Researcher: The target is a MarR family winged helix-turn-helix transcriptional regulator from Clostridium sp.

Target sequence: MDNTLIDISENLFSLIIRIHRTTFSQDELVKCMPLPPSHVKVIFYLVHHGQEATVSKIAESLRISKPNMTPIIDNLISEGLVERLQDPKDRRKILIKLTT

Starting binder: SVYELRRRAIRLAQDDSPEANRELEDVLFRLARRAIENPEDLPTVASTFFTVILKLKERRRRNQ

Here is the predicted structure of the unmutated complex.
């Protein structure tokens, strides 16, 4: 039951954010969320870019230094919002993905 | 109102009963429809979904 409700909630959240992508400024939405702005911006980036991306692409897009990305990602993992994925055949490719 | 739906969703997300879970699902779809039909409600609806997701994930962790 919790997994089903979580799936529904995350899918509906992604849907409404994507539908209104051009209607609202991201800054307005970020300020309403129950996490720090930099953390929310990472979540929104992932929602808009296929739910996964490398740390480097996220850092570059958000103009956040890679050292500053580490504690943000670690916090999002501790909240259960993202996870690290590593391709066993390409150990240099580490992706950050929205969890289920 | 959208604020009434928000309060109801957050309360229901903290209640682990089958009836609360079914009611929460209905409220979440009503919130999503509200955001689609009334863009001015998007900040409130999006924040509500985010909060509900956090509470549901916390609830799942406690039940493991």
């Amino acid at each position: 039951m919790d997994n089903t409700l979580i799936d529904i909630s995350e899918n509906l959240f992604s849907l409404i954010i994507r539908i209104h992508r051009t209607t609202f400024s991201q800054d307005e939405l970020v300020k309403c969320m129950p996490l720090p702005p930099s953390h929310v911006k990472v979540i929104f980036y992932l929602v808009h870019h296929g739910q996964e991306a490398t740390v480097s692409k996220i850092a570059e897009s958000l103009r956040i230094s890679k050292p500053n990305m580490t504690p943000i990602i670690d916090n999002l993992i501790s909240e259960g919002l993202v996870e690290r994925l590593q391709d066993p055949k390409d150990r240099r490719k580490i992706l950050i993905k929205l969890t289920t | 109102s959208v604020y009434e739906l928000r309060r109801r969703a957050i309360r229901l997300a903290q209640d682990d009963s089958p009836e609360a879970n079914r009611e929460l699902e209905d409220v979440l779809f009503r919130l999503a429809r509200r955001a689609i039909e009334n863009p001015e409600d998007l900040p409130t609806v999006a924040s509500t979904f985010f909060t509900v997701i956090l509470k549901l994930k916390e609830r799942r962790r406690r039940n493991q």

Modeller: Every structure and outcome here is predicted, and none comes from a binding measurement.

Researcher: Would you expect F49V to loosen this binder's hold on the target?

Modeller: No, the predicted hold tightens, making this the current lead. On the binder's third helix, F49 lies against target S9, L12, F13 and I16, while valine reaches only S9 and F13. The binder's second helix loses contacts too, so the contacts don't explain the gain. Perhaps a smaller side chain lets its neighbours settle better.

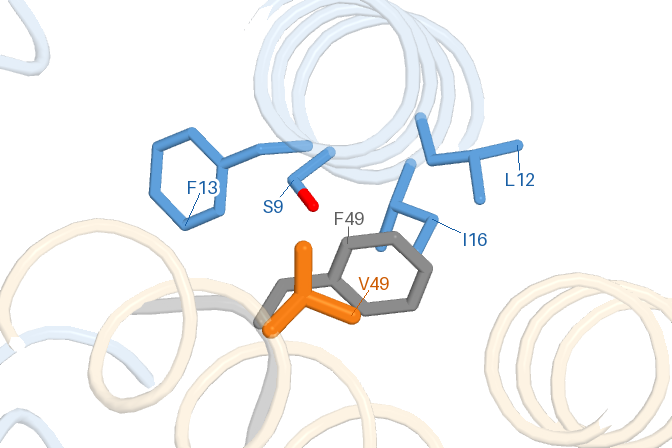
F49V beside target S9, L12, F13 and I16, with the old side chain gray, the new one orange and target residues blue. Only one of the repeated predictions is pictured each time, with dashes for its possible hydrogen bonds; the description keeps to bonds found in a majority of the models.

Researcher: Is it true that A46L+R61L would leave binding unaffected?

Modeller: No, predicted binding drops sharply. On the third helix, A46 only grazes target F13, I16, I17 and M33, and leucine presses against them all. Meanwhile, binder position 61 loses its hydrogen bond to the backbone of target E79. Crowding, the lost bond or both could be responsible.

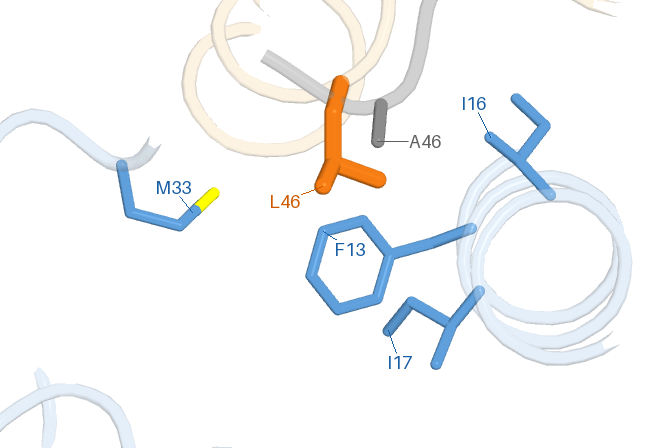
A46L with target F13, I16, I17 and M33.

Researcher: How does A32M+K57L compare with the current lead in affinity?

Modeller: It falls far short in the predictions, with no reliable bound arrangement. Binder A32, on the second helix, just brushes target L12. Binder K57 forms a salt bridge with target E10 and hydrogen bonds to T99 and the backbones of G80 and T100. Leucine can make none of those bonds, a plausible cause, though the methionine may contribute.

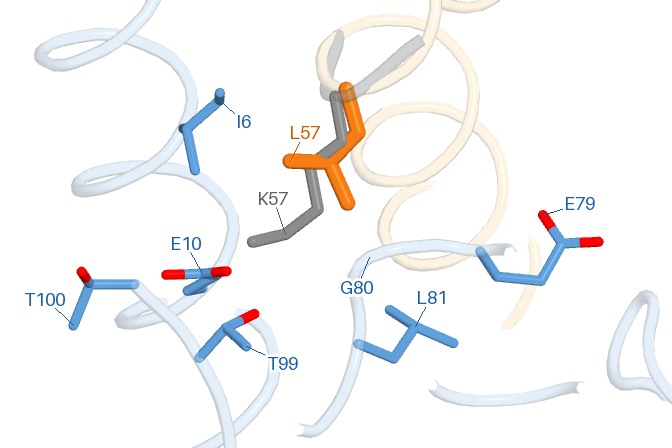
K57L, laid onto the earlier design's pose, near target E10, G80, T99 and T100.

Researcher: Should I prioritize V52N when choosing which binders to make?

Modeller: No, expected binding falls steeply. On the third helix, V52 hardly reaches target S9, and asparagine finds no lasting partner. Such a small contact change doesn't explain the loss. Asparagine favors helices poorly and may disturb the binder's own fold.

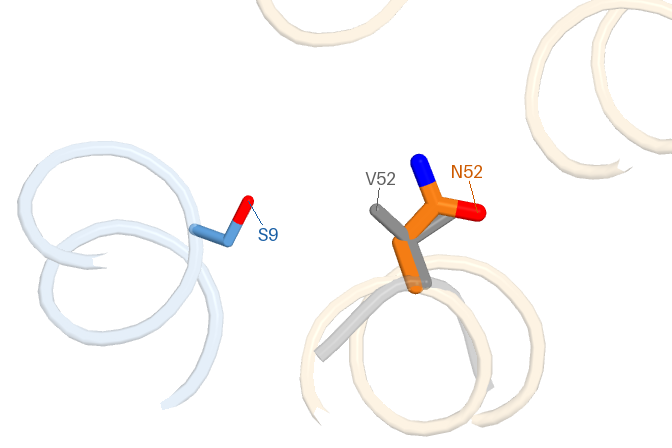
V52N beside target S9.

Researcher: Does L54M improve or worsen binding?

Modeller: It worsens predicted binding. The binder's leucine rests on target L81, whereas methionine turns to target L35. Binder K57 also loses touch with target L81 and T100, though it gains a backbone bond to T99. I infer that leucine seats this part of the third helix better.

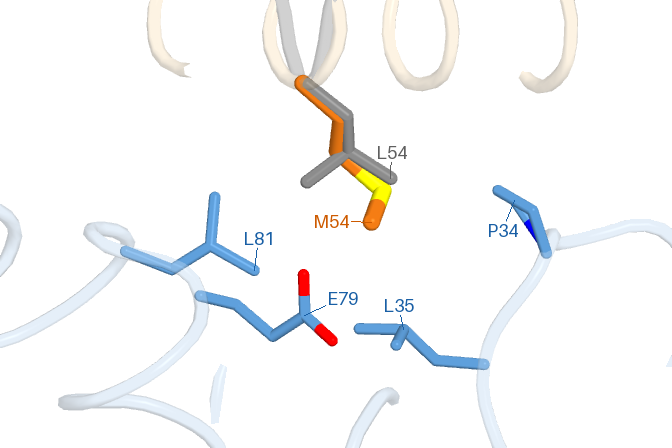
L54M among target P34, L35, E79 and L81.

Researcher: Would you expect R60E to loosen the hold?

Modeller: Yes, the modelled hold loosens greatly, and the binder has no dependable placement. Near the third helix's end, R60 lies along target I6 and hydrogen bonds to N3 and the T100 backbone. Glutamate is shorter, cannot donate those bonds and may be repelled by nearby target D2.

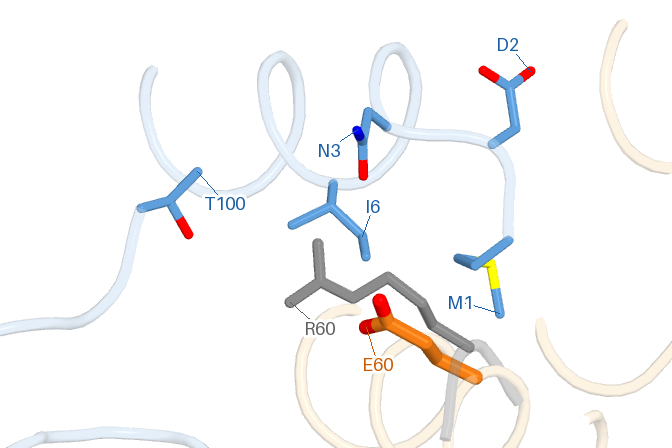
R60E near target D2, N3, I6 and T100.

Researcher: Would E25L+L42Y leave binding as it is?

Modeller: No, computed binding drops a long way. Binder position 25 touches target I8 with either side chain. Tyrosine at 42 keeps leucine's contacts with target I16, H20 and F24 and adds I17 and L29. However, binder K57 and R60 both lose their bonds to target T100. The larger ring may shift the third helix, but neither swap is tested alone.

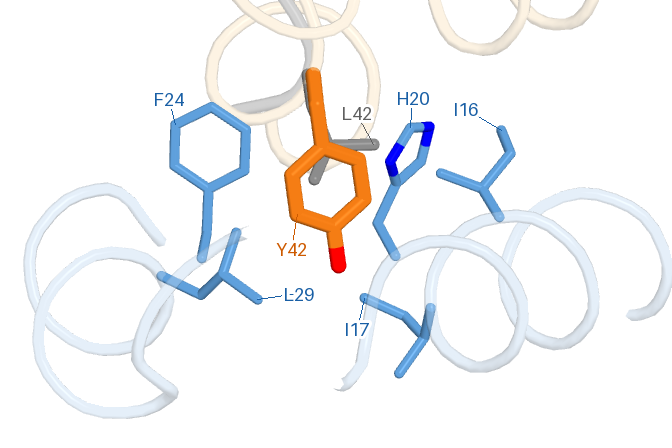
L42Y with target I16, I17, H20, F24 and L29.

Researcher: Where does V49M+I53R stand against the current lead?

Modeller: Far below it in predicted affinity. Methionine at binder position 49 keeps target F13 and trades S9 for L12. Arginine at 53 gives up isoleucine's contacts with target S9 and F13, gaining a salt bridge to E10 and hydrogen bonds to T99. Binder K57 loses its own bridge to E10, so the arginine seems to displace an existing interaction while sacrificing hydrophobic contact. The methionine's share is unclear.

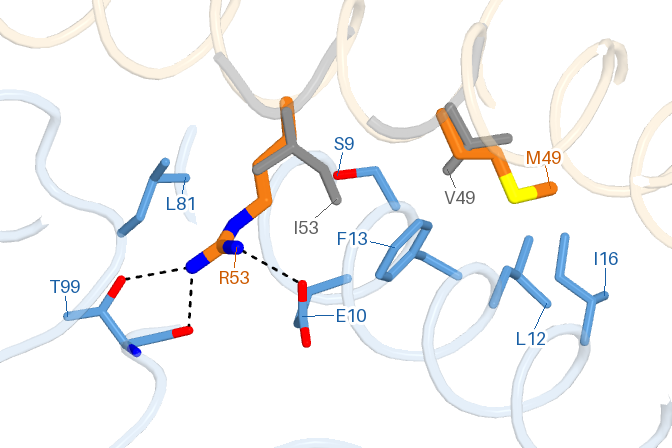
V49M+I53R near target S9, E10, L12, F13 and T99.

Researcher: Does S47A+I53L deserve priority?

Modeller: No, predicted binding is much weaker. Binder S47 hydrogen bonds to the backbone of target C32. Alanine touches C32 and M33 but lacks the hydroxyl for that bond. Leucine at 53 keeps target S9 and E10 but leaves F13 for I6. Either loss could matter, and even these similar hydrophobic side chains reach different partners.

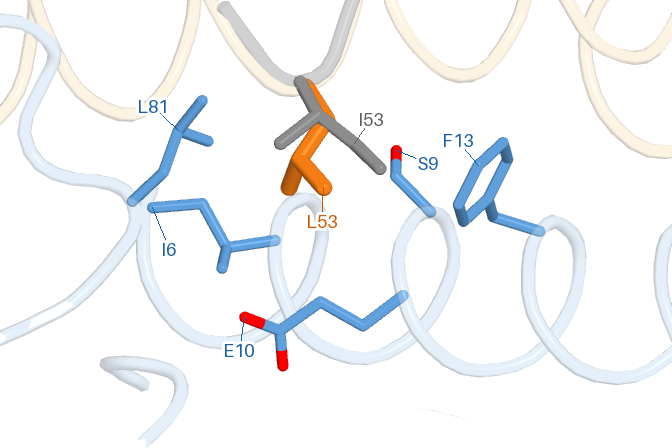
I53L beside target I6, S9, E10 and F13.

Researcher: Can you tell me whether L28M+E40D helps or hurts binding?

Modeller: It improves predicted binding and becomes the current lead, retaining F49V. On the second helix, L28 only skims target I8, S9 and L12, while methionine settles against S9. Binder E40 scarcely meets target F24, and aspartate has no consistent contact. Binder L24 and F29 gain contacts with target L5 and L12 respectively, and binder A35 regains a backbone hydrogen bond to target H20, although binder S47 and V49 lose some packing. The flexible methionine may seat the second helix better, but the credit belongs to the pair.

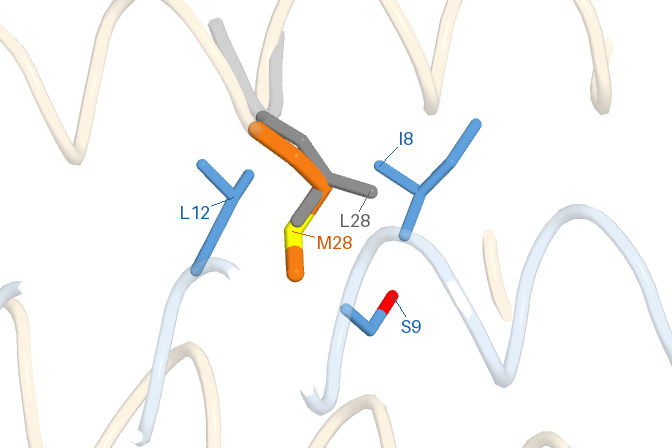
L28M with target I8, S9 and L12.

Researcher: Would you expect A32V+A46M to weaken the grip?

Modeller: Yes, the predicted grip is far weaker, with no trustworthy complex. Binder A32 sits just off target L12 and I16, and binder A46 faces target F13, I16, I17, L29 and M33. These light contacts may reflect gaps with room for little more than a methyl group. That fits the earlier enlargements at both positions, though each comes with a second swap.

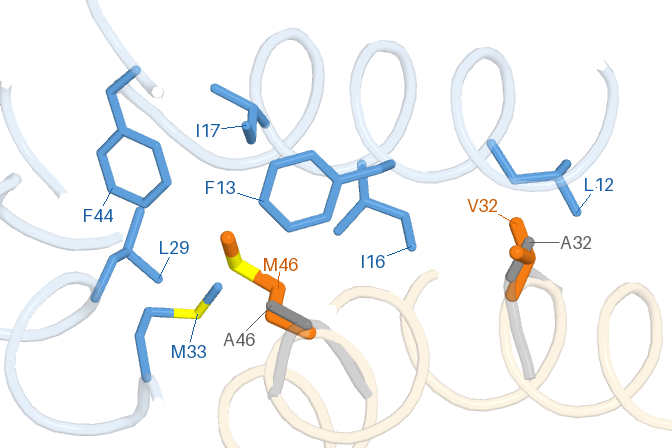
A32V+A46M near target L12, F13, I16, I17, L29 and M33.

Researcher: Is it true that E25M+R60F would make no difference?

Modeller: No, expected binding drops heavily, and the docking becomes uncertain. Binder E25 normally touches target I8. Phenylalanine at 60 might cover target I6, but cannot supply arginine's hydrogen bonds to N3 and T100. As with glutamate there, losing those bonds is a plausible cause, though E25M may add to it.

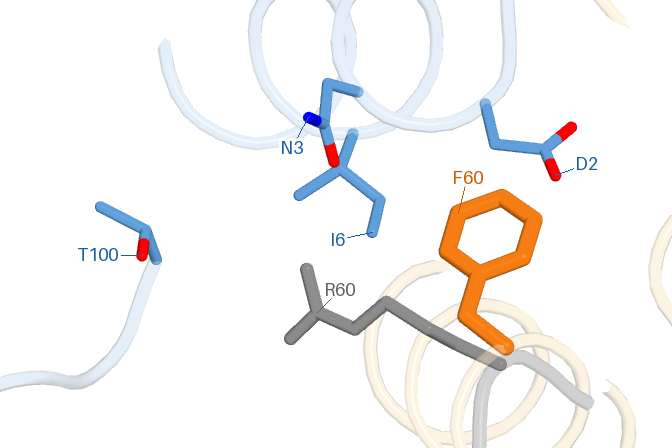
R60F near target D2, N3, I6 and T100.

Researcher: How does V45F compare with the current lead?

Modeller: It falls well short in the modelling, and no convincing bound structure emerges. On the third helix, V45 makes only glancing contact with target I16. An aromatic ring suits that hydrophobic surface chemically, but probably has no room between the helices.

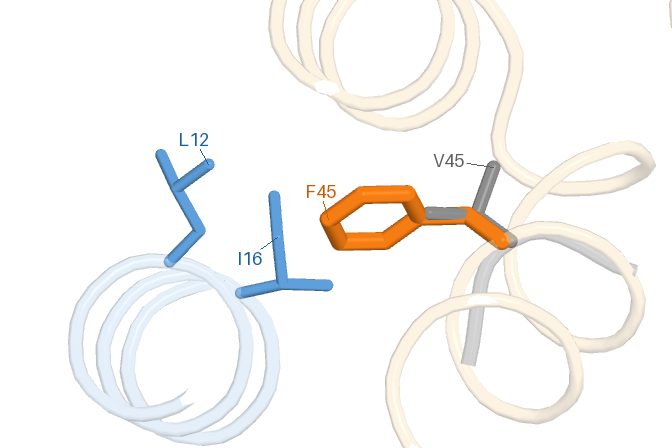
V45F beside target L12 and I16.

Researcher: Should I put L54I+K57M high on my list?

Modeller: No, computed binding falls drastically, leaving the binder's position unresolved. Isoleucine reshapes the binder side chain resting on target L81. Methionine at 57 resembles lysine's stem but lacks the charged tip that bonds to target E10, G80, T99 and T100. Both uncharged replacements at 57 fare badly, suggesting that the tip matters, though neither comes alone.

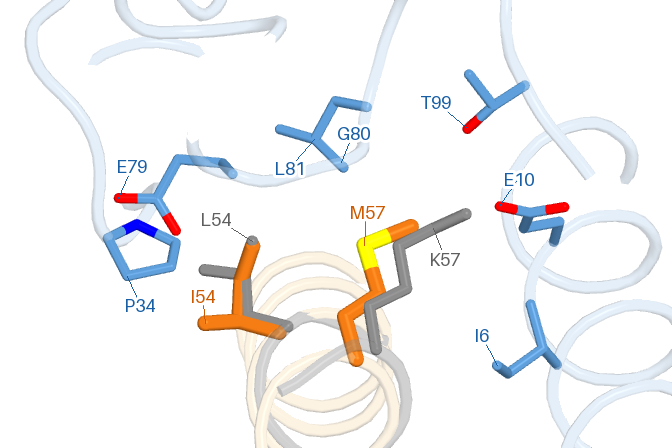
L54I+K57M, laid onto the earlier design's pose, near target E10, G80, L81 and T99.

Researcher: Can you tell me whether F50V+I53L improves or worsens binding?

Modeller: It greatly worsens predicted binding, and the complex has no credible geometry. Binder F50 spans a hydrophobic patch of target F13, M33, P34, L35 and L81, which valine is probably too small to fill. Binder I53 also touches target F13, a contact leucine loses in the earlier variant, so both swaps could undermine the same patch.

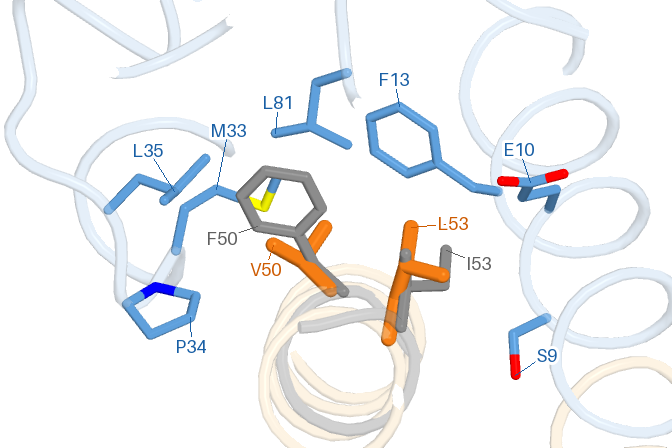
F50V+I53L with target S9, E10, F13, M33, P34, L35 and L81.

Researcher: Would you expect F29W+R61Y to loosen the hold?

Modeller: Yes, the predicted hold slackens severely, and the complex is poorly defined. On the second helix, F29 rests against target I8 and L12, where tryptophan may be too bulky. Tyrosine also removes the binder arginine that bonds to the backbone of target E79. I can't separate the two effects.

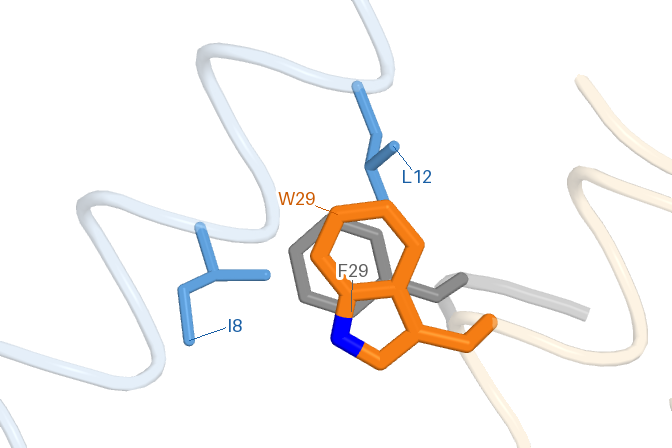
F29W beside target I8 and L12.

Researcher: Would binding be unaffected by L24V+L56M?

Modeller: No, modelled binding drops substantially. Binder position 24 still touches target L5, and methionine at 56 adds target M1 to leucine's contacts with L5 and I6. But binder N21, E25 and I36 lose target M1, I8 and I19 respectively. Together, the swaps seem to unseat the second helix.

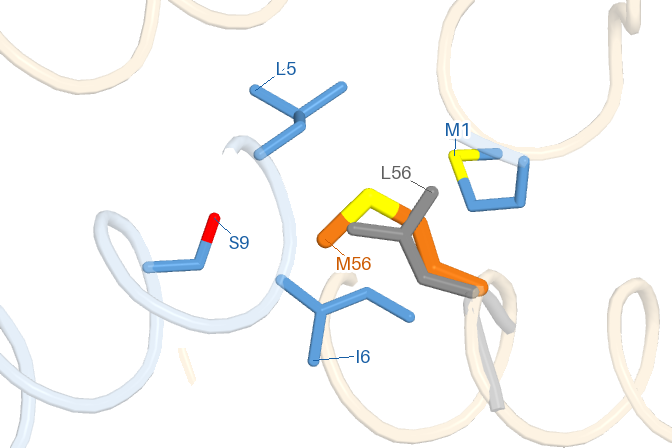
L56M with target M1, L5, I6 and S9.

Researcher: And how does L56Y measure up to the current lead?

Modeller: It trails far behind in predicted affinity, without a well-defined bound state. Binder L56 nestles against target L5 and I6. Tyrosine's rigid ring and polar hydroxyl probably fit that aliphatic surface poorly. The methionine variant also fits a preference for leucine here.

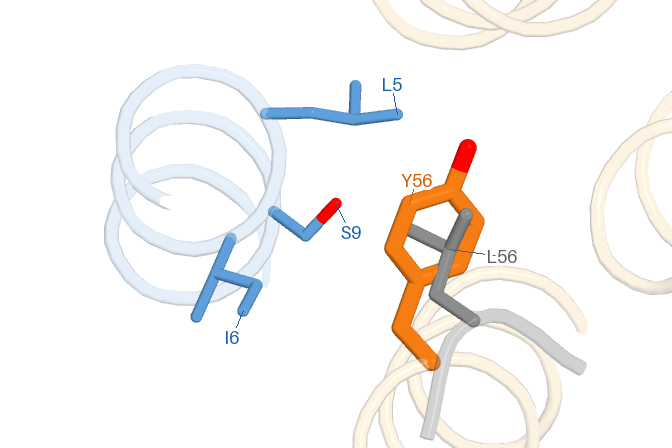
L56Y near target L5, I6 and S9.

Researcher: Which design is best overall?

Modeller: The one carrying L28M+E40D+F49V. It is predicted to bind far better than the starting design, and its modelled interface is confident.

Final binder: SVYELRRRAIRLAQDDSPEANRELEDVMFRLARRAIENPDDLPTVASTVFTVILKLKERRRRNQ

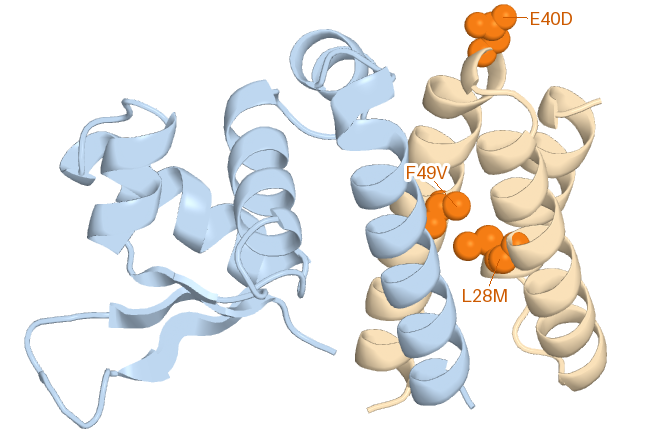
The final complex, with the target pale blue, the binder pale orange and the side chains that differ from the start as orange spheres.

Researcher: What does this target want from a binder?

Modeller: The predictions favor closely fitted hydrophobic side chains along the binder's third helix: leucine at 42 against target I16 and F24, phenylalanine at 50 in the patch around F13 and M33, isoleucine at 53 against F13, and leucines at 54 and 56 against L81 and L5 respectively. Valine is preferred to phenylalanine at 49. On the second helix, they favor keeping F29 against target I8 and L12, with methionine at 28 as part of a pair with aspartate at 40.

They also favor keeping the binder's polar anchors: K57 for target E10 and the nearby loops, R60 for target N3 and T100, and S47 and R61 for the backbones of target C32 and E79.

They argue against aromatic bulk at binder positions 45 and 56, methionine at 54, asparagine at 52 and glutamate at 60. Less certainly, because the evidence comes from paired swaps, they advise against enlarging A32 or A46, shrinking F50, replacing I53 or removing the charge at 57. On this surface, extra contacts often come with weaker predicted binding, so fit appears to matter more than size.